The target is the hydrogenase maturation factor HypA from Planctomycetota.

Target sequence: MHELTLAVALAELAEQEALRCGASHVSRLHVRAGVFRQVSPDLLKDAFAQVRRGALADAELDITVVMPAVYCLHCGAGEAFSSFTAHCRICGSADVEVRGGDELELTGMDVAEADDRQACVTGGGCGNDRTY

Starting binder sequence: GNLHHEIVLQPGGILEFLIQGRVIKRFNSEEEAKEWLRNSIKVLKEWDDEEAREMAKMVEEVLKEL

The two are predicted to dock like this:
């Protein structure tokens, strides 16, 4: 249920961005999902397949899991929460905090090059097949 | 060492799950906390990702304290 609501919102956002970029066919959406967002990747993909249409009719989700970041309050260094100690790797400080982990973000779209060649980008500025 | 993680009972029966002193989630009952923690473990294990598996182990440790 909540994956369906999220899938609808994601599709609406991606449709708006495709219109802004002049893209008529989107092949892939790049999505970041925080580990604490409580989102099943498989259920979100299934829900998206049920609601995708128009420019998104063939789009697949590429969902990347996002760990919280560890941020050093002493020197300002930040790094992903992974095989991580409780100290800053740069300055050795134990004064670190954990940020993030609840994201659900559309970070990019891939367009089908043959259908959305550069001729479609007369009003352009949006990512084509590689940038966002 | 590893990141400090805990579950803390606050006044008024509020439970808090913390990592490195930051509140990740607050709960109004032990039952709510257990349900959220179990769902978190389930979702974390659905990811094919080593960091998510490590996080699932941490959340399992928190659940054992309840």
């Amino acid at each position: 249920m909540h994956e369906l609501t999220l899938a609808v919102a994601l599709a609406e956002l991606a449709e708006q961005e495709a219109l802004r970029c002049g893209a008529s066919h989107v092949s892939r959406l790049h999505v970041r999902a925080g580990v604490f967002r409580q989102v099943s990747p498989d259920l979100l993909k299934d829900a998206f397949a049920q609601v995708r249409r128009g420019a998104l009719a063939d789009a697949e989700l590429d969902i990347t899991v996002v760990m919280p970041a560890v941020y050093c309050l002493h020197c300002g260094a930040g790094e992903a929460f992974s095989s991580f100690t409780a100290h800053c790797r740069i300055c050795g400080s134990a004064d670190v905090e954990v940020r993030g982990g609840d994201e659900l973000e559309l970070t990019g779209m891939d367009v089908a090059e043959a259908d959305d060649r550069q001729a479609c980008v007369t009003g352009g500025g949006c990512g084509n097949d590689r940038t966002y | 060492g590893n990141l400090h993680h805990e579950i803390v009972l606050q006044p008024g029966g509020i439970l808090e799950f913390l990592i490195q002193g930051r509140v990740i989630k607050r709960f109004n009952s032990e039952e709510e906390a257990k349900e959220w923690l179990r769902n978190s473990i389930k979702v974390l294990k659905e990811w094919d990702d080593e960091e998510a598996r490590e996080m699932a182990k941490m959340v399992e440790e928190v659940l054992k304290e309840l």

Nothing here has been measured: every structure and every effect on binding is a computed prediction.

## Trial 1: E51S

Binder E51, in the second helix, lies against target M67 and S82 and hydrogen-bonds to the serine. The E51S form is predicted to grip the target more tightly than the starting design, and it becomes the baseline, the best design so far.

S51 keeps the M67 contact and gives up S82. Elsewhere, binder R22 picks up target F36 and a hydrogen bond to the backbone of G100, while binder M55 reaches target V35. My reading is that a smaller, uncharged side chain lets the binder settle in a way that more than repays the lost bond.

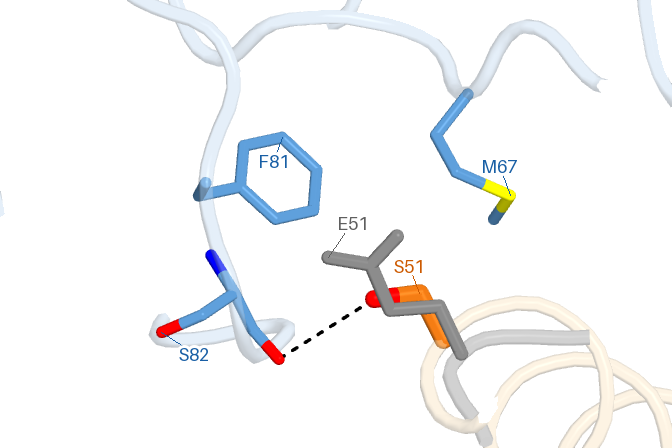
E51S beside target M67, F81 and S82, with the old side chain in gray, the new one in orange and target residues in blue. Each close-up shows one of several predicted models, with close polar atoms joined by dashes; the description keeps to bonds found in a majority of the models.

## Trial 2: E46K

Binder E46, in the first helix, hydrogen-bonds to target S40 and rests on P41, with the like charge of target D42 close by. E46K presumably makes the binder inferior to the baseline, and we leave it behind.

The lysine still touches P41 but loses the S40 bond. Binder V43 gains target V39, and the backbone hydrogen bond between binder G1 and target A86 disappears. Reversing the charge looks attractive on paper, but the bond to S40 is probably worth more than relief from D42.

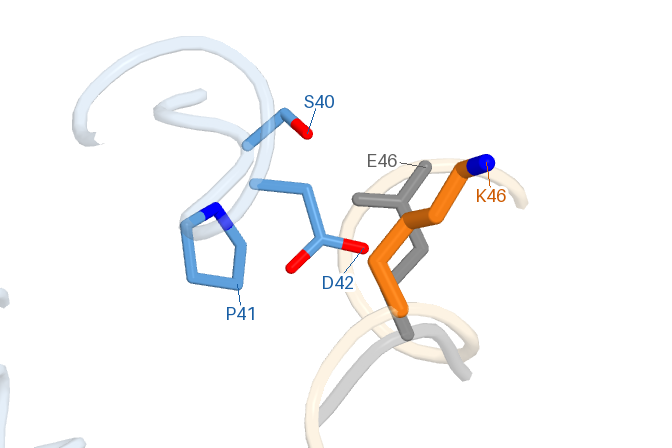
E46K with target S40, P41 and D42.

## Trial 3: R22H + N39L

Binder R22, on the third strand, touches target F36, hydrogen-bonds to the backbone at V98 and G100, and forms a salt bridge with D102. Binder N39, in the first helix, hydrogen-bonds to target Q38. The pair is predicted to weaken binding and is not kept.

H22 merely leans on target E97 and V98, and L39 touches Q38 without bonding to it. Binder F17 and W36 gain contact with target F36, but that apparently cannot replace the polar interactions. Either substitution could be responsible.

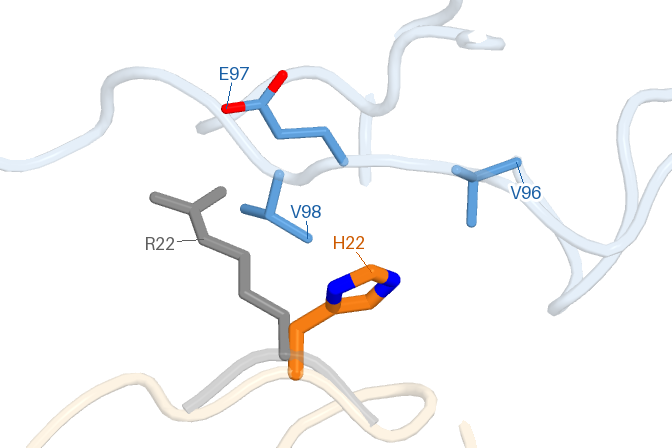
R22H near target V96, E97 and V98, with the old binder superimposed on the new pose.

## Trial 4: W47Y

Binder W47, in the loop between the helices, spreads over target A33, P41, I63, T64 and V65. The W47Y form is expected to hold the target about as tightly as the baseline, so the tryptophan stays.

The tyrosine covers target V35, P41 and V65 and hydrogen-bonds to the backbone of V39. It looks like an even trade of hydrophobic coverage for a polar contact.

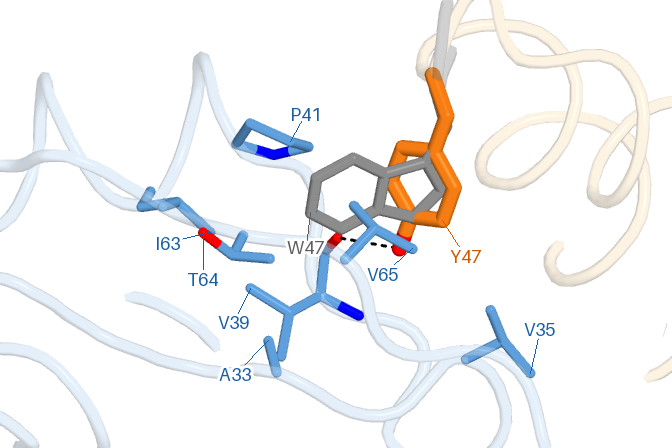
W47Y among target A33, V35, V39, P41, I63, T64 and V65.

## Trial 5: E46F

Here the binder glutamate that bonds to target S40 and touches P41 becomes an aromatic residue. In modelled binding, E46F falls below the baseline and is dropped.

The ring lies against target P41 and D42 but cannot hydrogen-bond to S40. Binder G1 again loses its bond to target A86, and binder W47 loses target A33. A hydrophobic ring beside a serine and an aspartate is probably a poor replacement for a polar tip.

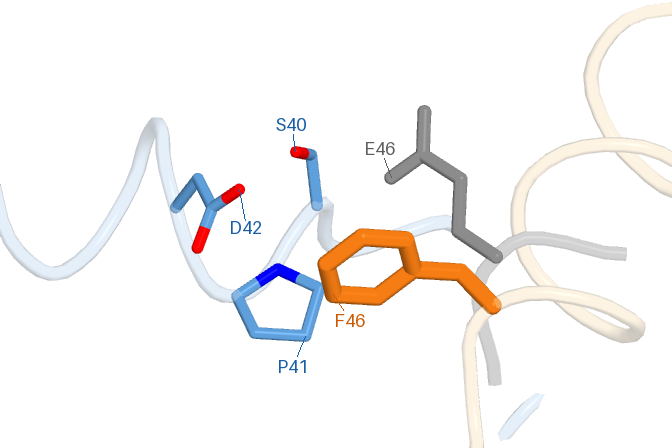
E46F with target S40, P41 and D42.

## Trial 6: W36L + S51H

Binder W36, in the first helix, rests against target Q38, and binder S51 touches target M67. The calculation predicts much weaker binding for this pair, and the baseline stands.

The variant cannot be placed on the target with confidence, so there are no new contacts to interpret. Leucine may leave a gap where tryptophan supported the binder's fold, or histidine may crowd the space by M67. The trial cannot separate these possibilities.

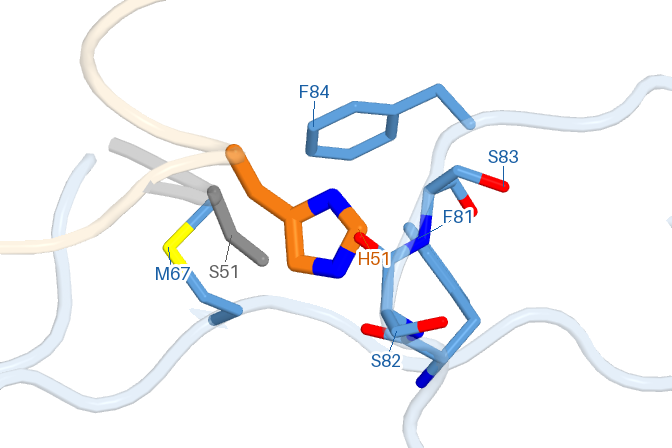
S51H near target M67, F81, S82, S83 and F84, with the variant superimposed on the earlier design's pose.

## Trial 7: Q20F + E46L

Binder Q20, in the loop before the third strand, hydrogen-bonds to the backbone of target V96 and touches V98. Binder E46 supplies the bond to target S40. The Q20F + E46L form is predicted to grip less tightly and goes no further.

F20 finds a broad patch made of target F81, A86, V96 and V98, while L46 only touches S40. Both original hydrogen bonds are gone, as is the one from binder G1 to target A86. Since the other replacements at 46 have cost something, I would not blame the phenylalanine on this evidence.

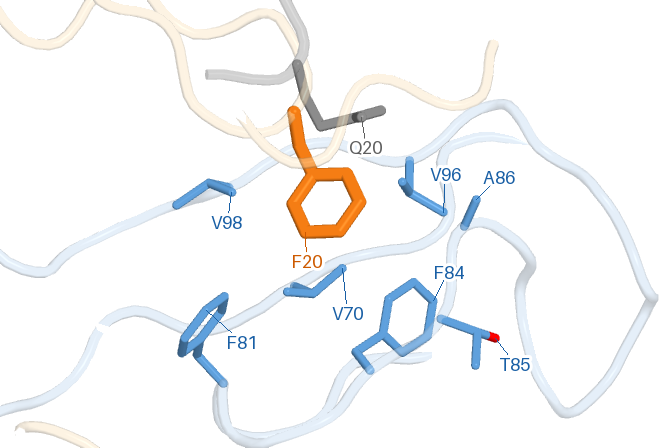
Q20F among target V70, F81, F84, T85, A86, V96 and V98.

## Trial 8: W47V

This substitution replaces the binder's loop tryptophan, which spans target A33, P41 and I63 through V65, with a small branched residue. W47V presumably leaves the binder on par with the baseline, and it is not adopted.

Valine retains only target V65. Binder L44 and A52 now reach target M67, while binder G1, L3 and I19 lose contact with target A86, F84 and F36, respectively. The contacts do not really explain the tie, but it suggests that the large ring contributes less than its footprint implies.

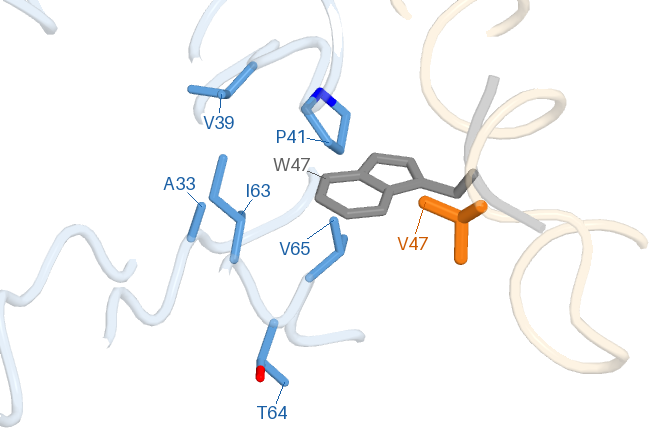
W47V among target A33, V39, P41, I63, T64 and V65.

## Trial 9: M58K

Binder M58, in the second helix, sits against target F84. M58K is predicted to weaken binding severely and is discarded.

No reliable arrangement of the complex emerges. Lysine is about as long and flexible as methionine, so the likely trouble is its charge, which would be costly to bury at a hydrophobic contact.

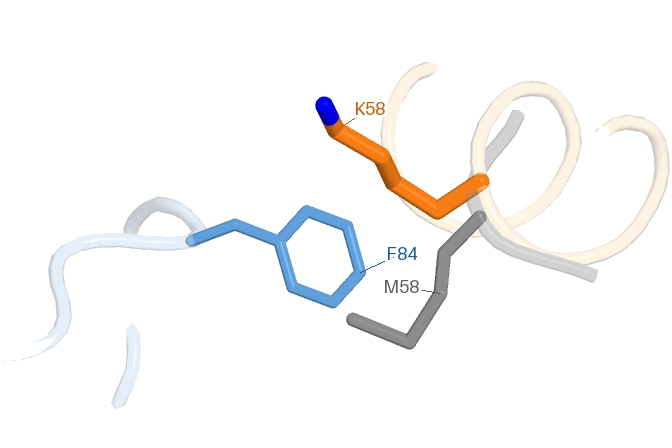
M58K beside target F84.

## Trial 10: S40T + E46K

Binder S40, in the first helix, only grazes target Q38, while binder E46 bonds to the target's own S40 and touches P41. This form is expected to hold the target less tightly, so neither substitution is kept.

T40 gains a hydrogen bond to target Q38, but binder N39 loses its bond to the same residue, and K46 makes no lasting contact. Binder R22 also comes off target F36. E46K was already unfavorable alone, and the threonine does not rescue it, perhaps because it only swaps one Q38 partner for another.

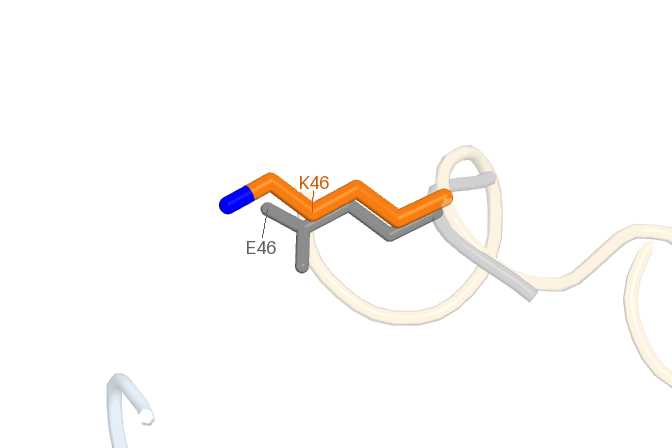
E46K, with the old binder superimposed on the new pose and no target residue near enough to draw.

## Trial 11: I24L

Binder I24, on the third strand, touches target F36. For predicted binding, I24L is far inferior to the baseline, and the isoleucine stays.

The model gives no trustworthy placement, so contacts cannot explain such a large effect from an isomer. Isoleucine branches at the beta carbon and suits a strand better than leucine does, so I suspect that shape matters here, for the binder's sheet or for the fit against F36.

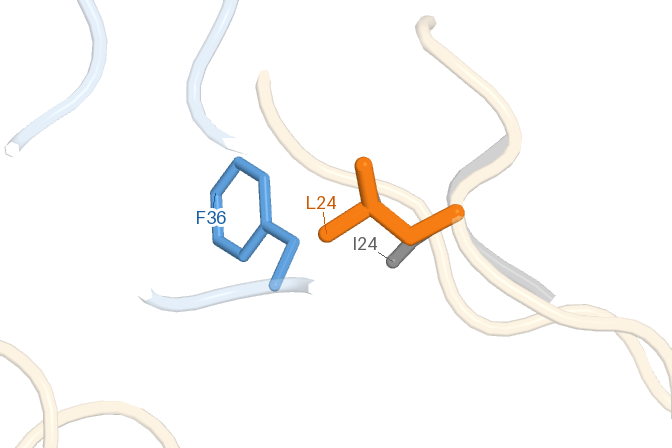
I24L beside target F36.

## Trial 12: I19N

Binder I19, on the second strand, lies against target F36 and V98. The calculation has I19N weakening binding sharply, and it is set aside.

The binder's position on the target becomes uncertain. An amide between an aromatic ring and a valine would shed water without finding good hydrogen-bond partners, which plausibly disrupts this hydrophobic patch.

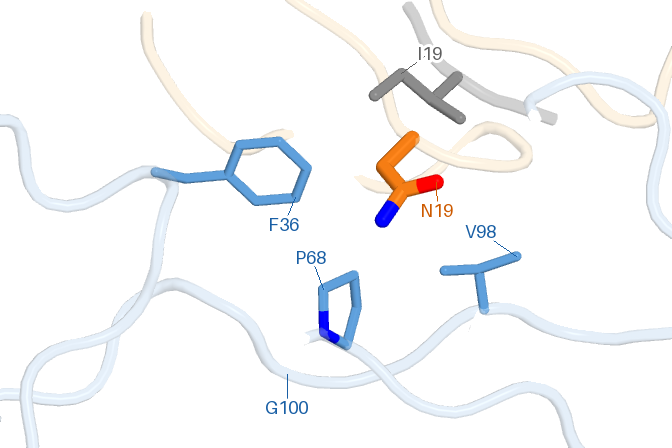
I19N near target F36, P68, V98 and G100.

## Trial 13: N2P + A52V

Binder N2, in the N-terminal loop, just brushes target F84 and A86, and binder A52, in the second helix, scarcely reaches target M67. The N2P + A52V form is predicted to grip more tightly and becomes the new baseline, with S51 retained.

P2 remains a glancing contact, whereas V52 now sits against target V65. Binder V43 and E46 add contacts with target V39 and S40, respectively, while binder W47 loses target A33 and binder M55 loses target V35. Valine may fill space that alanine left empty, and proline may stiffen the terminus, but neither is tested alone.

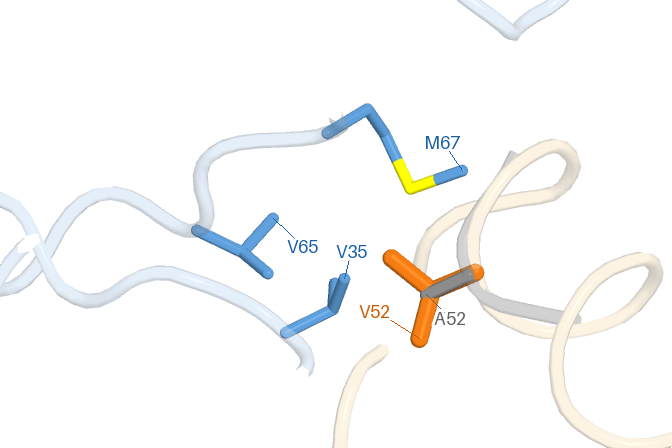
A52V with target V35, V65 and M67.

## Trial 14: E46Q

In this baseline, binder E46 hydrogen-bonds to target S40, lies against S40 and P41, and is still near D42. E46Q presumably binds about as well, and we stay with glutamate.

Glutamine preserves the S40 bond and the P41 contact while removing the charge. This suggests that the position needs a suitable hydrogen-bonding group, and that repulsion from D42 costs little.

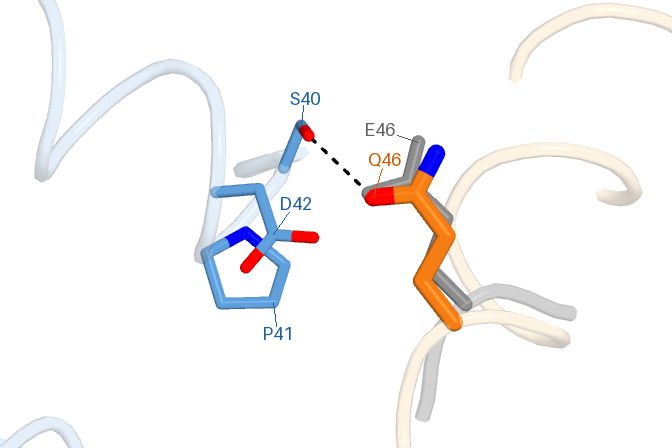
E46Q with target S40, P41 and D42.

## Trial 15: E46D

The same binder glutamate, bonded to target S40 and touching P41, is now shortened by a methylene. E46D is predicted to weaken binding and is not carried forward.

Aspartate keeps the S40 bond and stays near D42, but no longer rests on S40 or P41. Binder W47 gains target A33 and a hydrogen bond to the V39 backbone, without making up the difference. So the bond alone seems insufficient: reach probably matters too, and aspartate is also less comfortable in a helix.

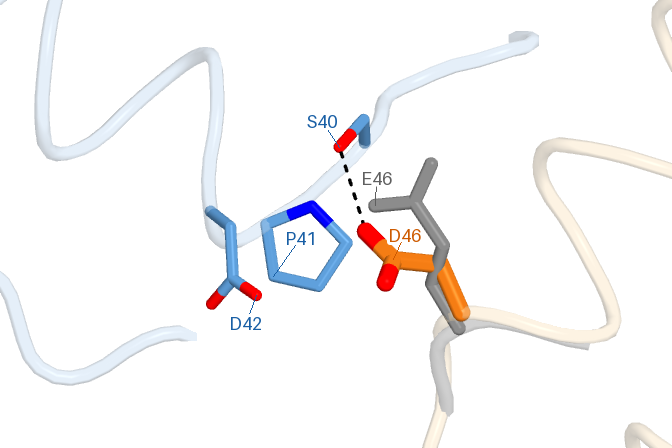
E46D with target S40, P41 and D42.

## Trial 16: I19M

Binder I19 touches target F36 from the second strand in this baseline. The I19M form is expected to grip less tightly, so isoleucine remains.

Methionine reaches both target F36 and V98. Binder L3 also gains a backbone hydrogen bond with target F84, and binder V43 meets target S40, so the contacts do not account for the decline. Taken with I19N, the result suggests that hydrophobicity helps here but that a firm, beta-branched side chain serves best.

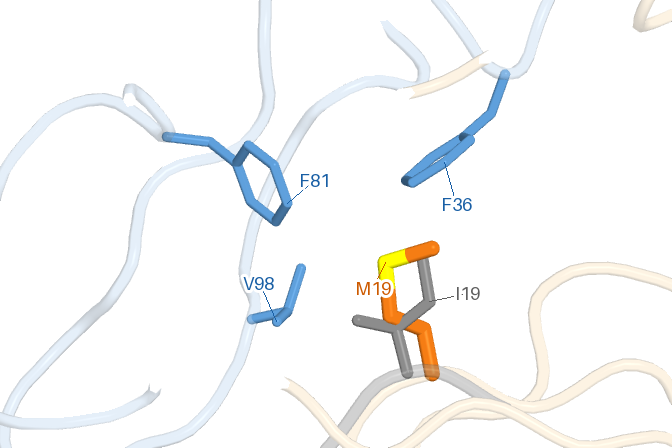
I19M with target F36, F81 and V98.

## Trial 17: H5F

Binder H5, on the first strand, makes no persistent contact with the target. In modelled binding, H5F is superior to the baseline and takes its place, joining P2, S51 and V52.

The new ring lies against target F84, and binder L3 forms a backbone hydrogen bond with that same residue. Binder M55 regains target V35. Binder R22 exchanges its bond to the target V98 backbone for a packing contact, and binder E46 sits less closely against target S40 and D42. Phenylalanine probably extends the hydrophobic cover over F84 and steadies the binder's N-terminal segment.

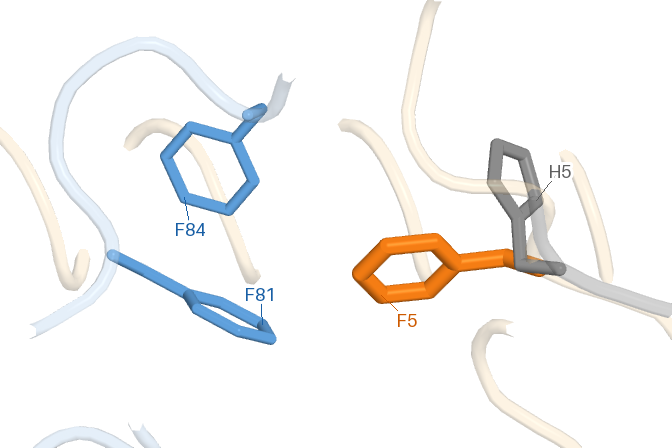
H5F beside target F81 and F84.

## Trial 18: E46Q + W47Y

Binder E46 now has only its hydrogen bond to target S40, and binder W47 covers target P41, I63, T64 and V65. Together these substitutions are predicted to leave binding about where it is, and the baseline is retained.

Q46 keeps the bond and nestles against target S40 and P41. Y47 touches target P41 and V65 and bonds to the V39 backbone. Each was neutral in an earlier background, and combining them reveals no cooperation.

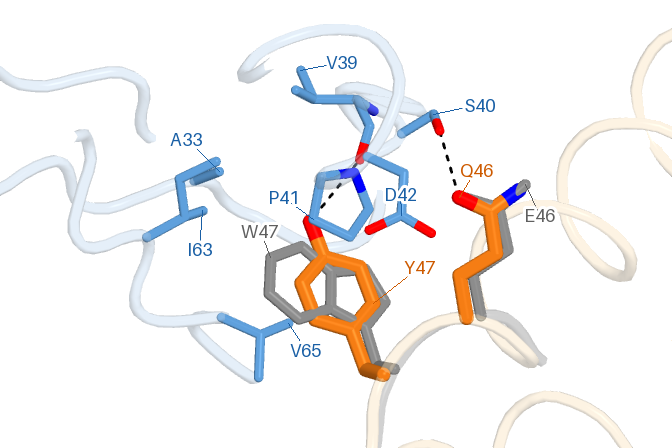
E46Q + W47Y among target A33, V39, S40, P41, D42, I63 and V65.

## Trial 19: W47Y

Binder W47, lying over target P41 and I63 through V65, is replaced on its own in the F5 background. The W47Y form is predicted to grip about as tightly as the baseline, which stays as it is.

Tyrosine again gives up target I63 and T64 for a hydrogen bond to the V39 backbone. Binder E46 comes closer to target S40, P41 and D42, and binder M55 loses target V35. The gains and losses appear to cancel, as before.

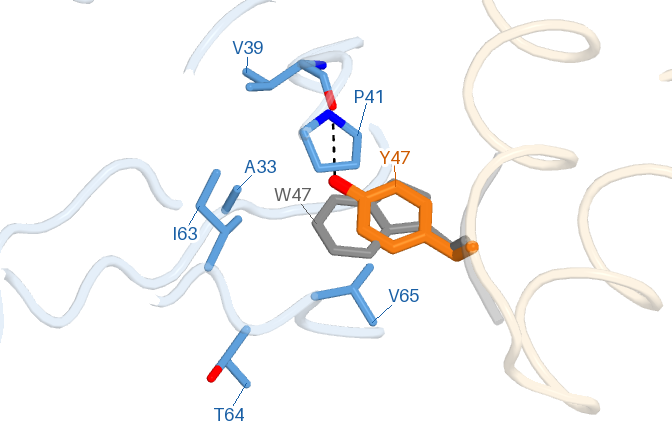
W47Y among target A33, V39, P41, I63, T64 and V65.

## The final design

The best design is the one from trial 17, carrying N2P + H5F + E51S + A52V. Its interface is modelled with confidence, and it is predicted to bind far better than the starting design.

Final binder sequence: GPLHFEIVLQPGGILEFLIQGRVIKRFNSEEEAKEWLRNSIKVLKEWDDESVREMAKMVEEVLKEL

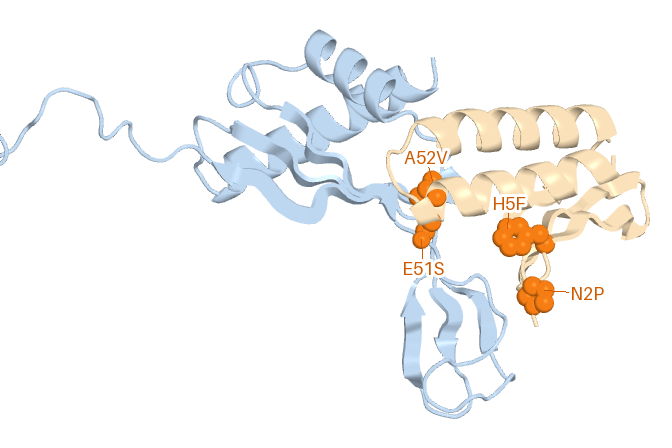
The final complex, with the target in pale blue, the binder in pale orange and the side chains that differ from the start as orange spheres.

## What the target wants

The predictions favor hydrophobic cover over target F36, F81 and F84. Binder M55 touches all of these, along with target V35, M67 and P68, though it was never varied. Binder I19 and I24 meet F36, and isoleucine is preferred at both, even over other hydrophobic residues. Binder L3, F5 and M58 gather around F84, where phenylalanine at 5 helps and lysine at 58 is very costly. Backbone hydrogen bonds from binder G1 and L3 to target A86 and F84 hold the N-terminus alongside.

Near target V65 and M67, the models favor a small serine at binder 51 and valine at 52, although the valine shares its credit with P2. Binder 47 is tolerant, with tryptophan, tyrosine and valine faring about equally.

At the polar edges, the predictions favor glutamate or glutamine at binder 46, reaching target S40. They also support keeping binder R22 against target G100 and D102, and binder W36 and N39 against target Q38, though these were changed only in pairs. The choices to avoid are polar or charged residues in the hydrophobic patch, altered shapes at 19 and 24, and a short, positive or hydrophobic side chain at 46.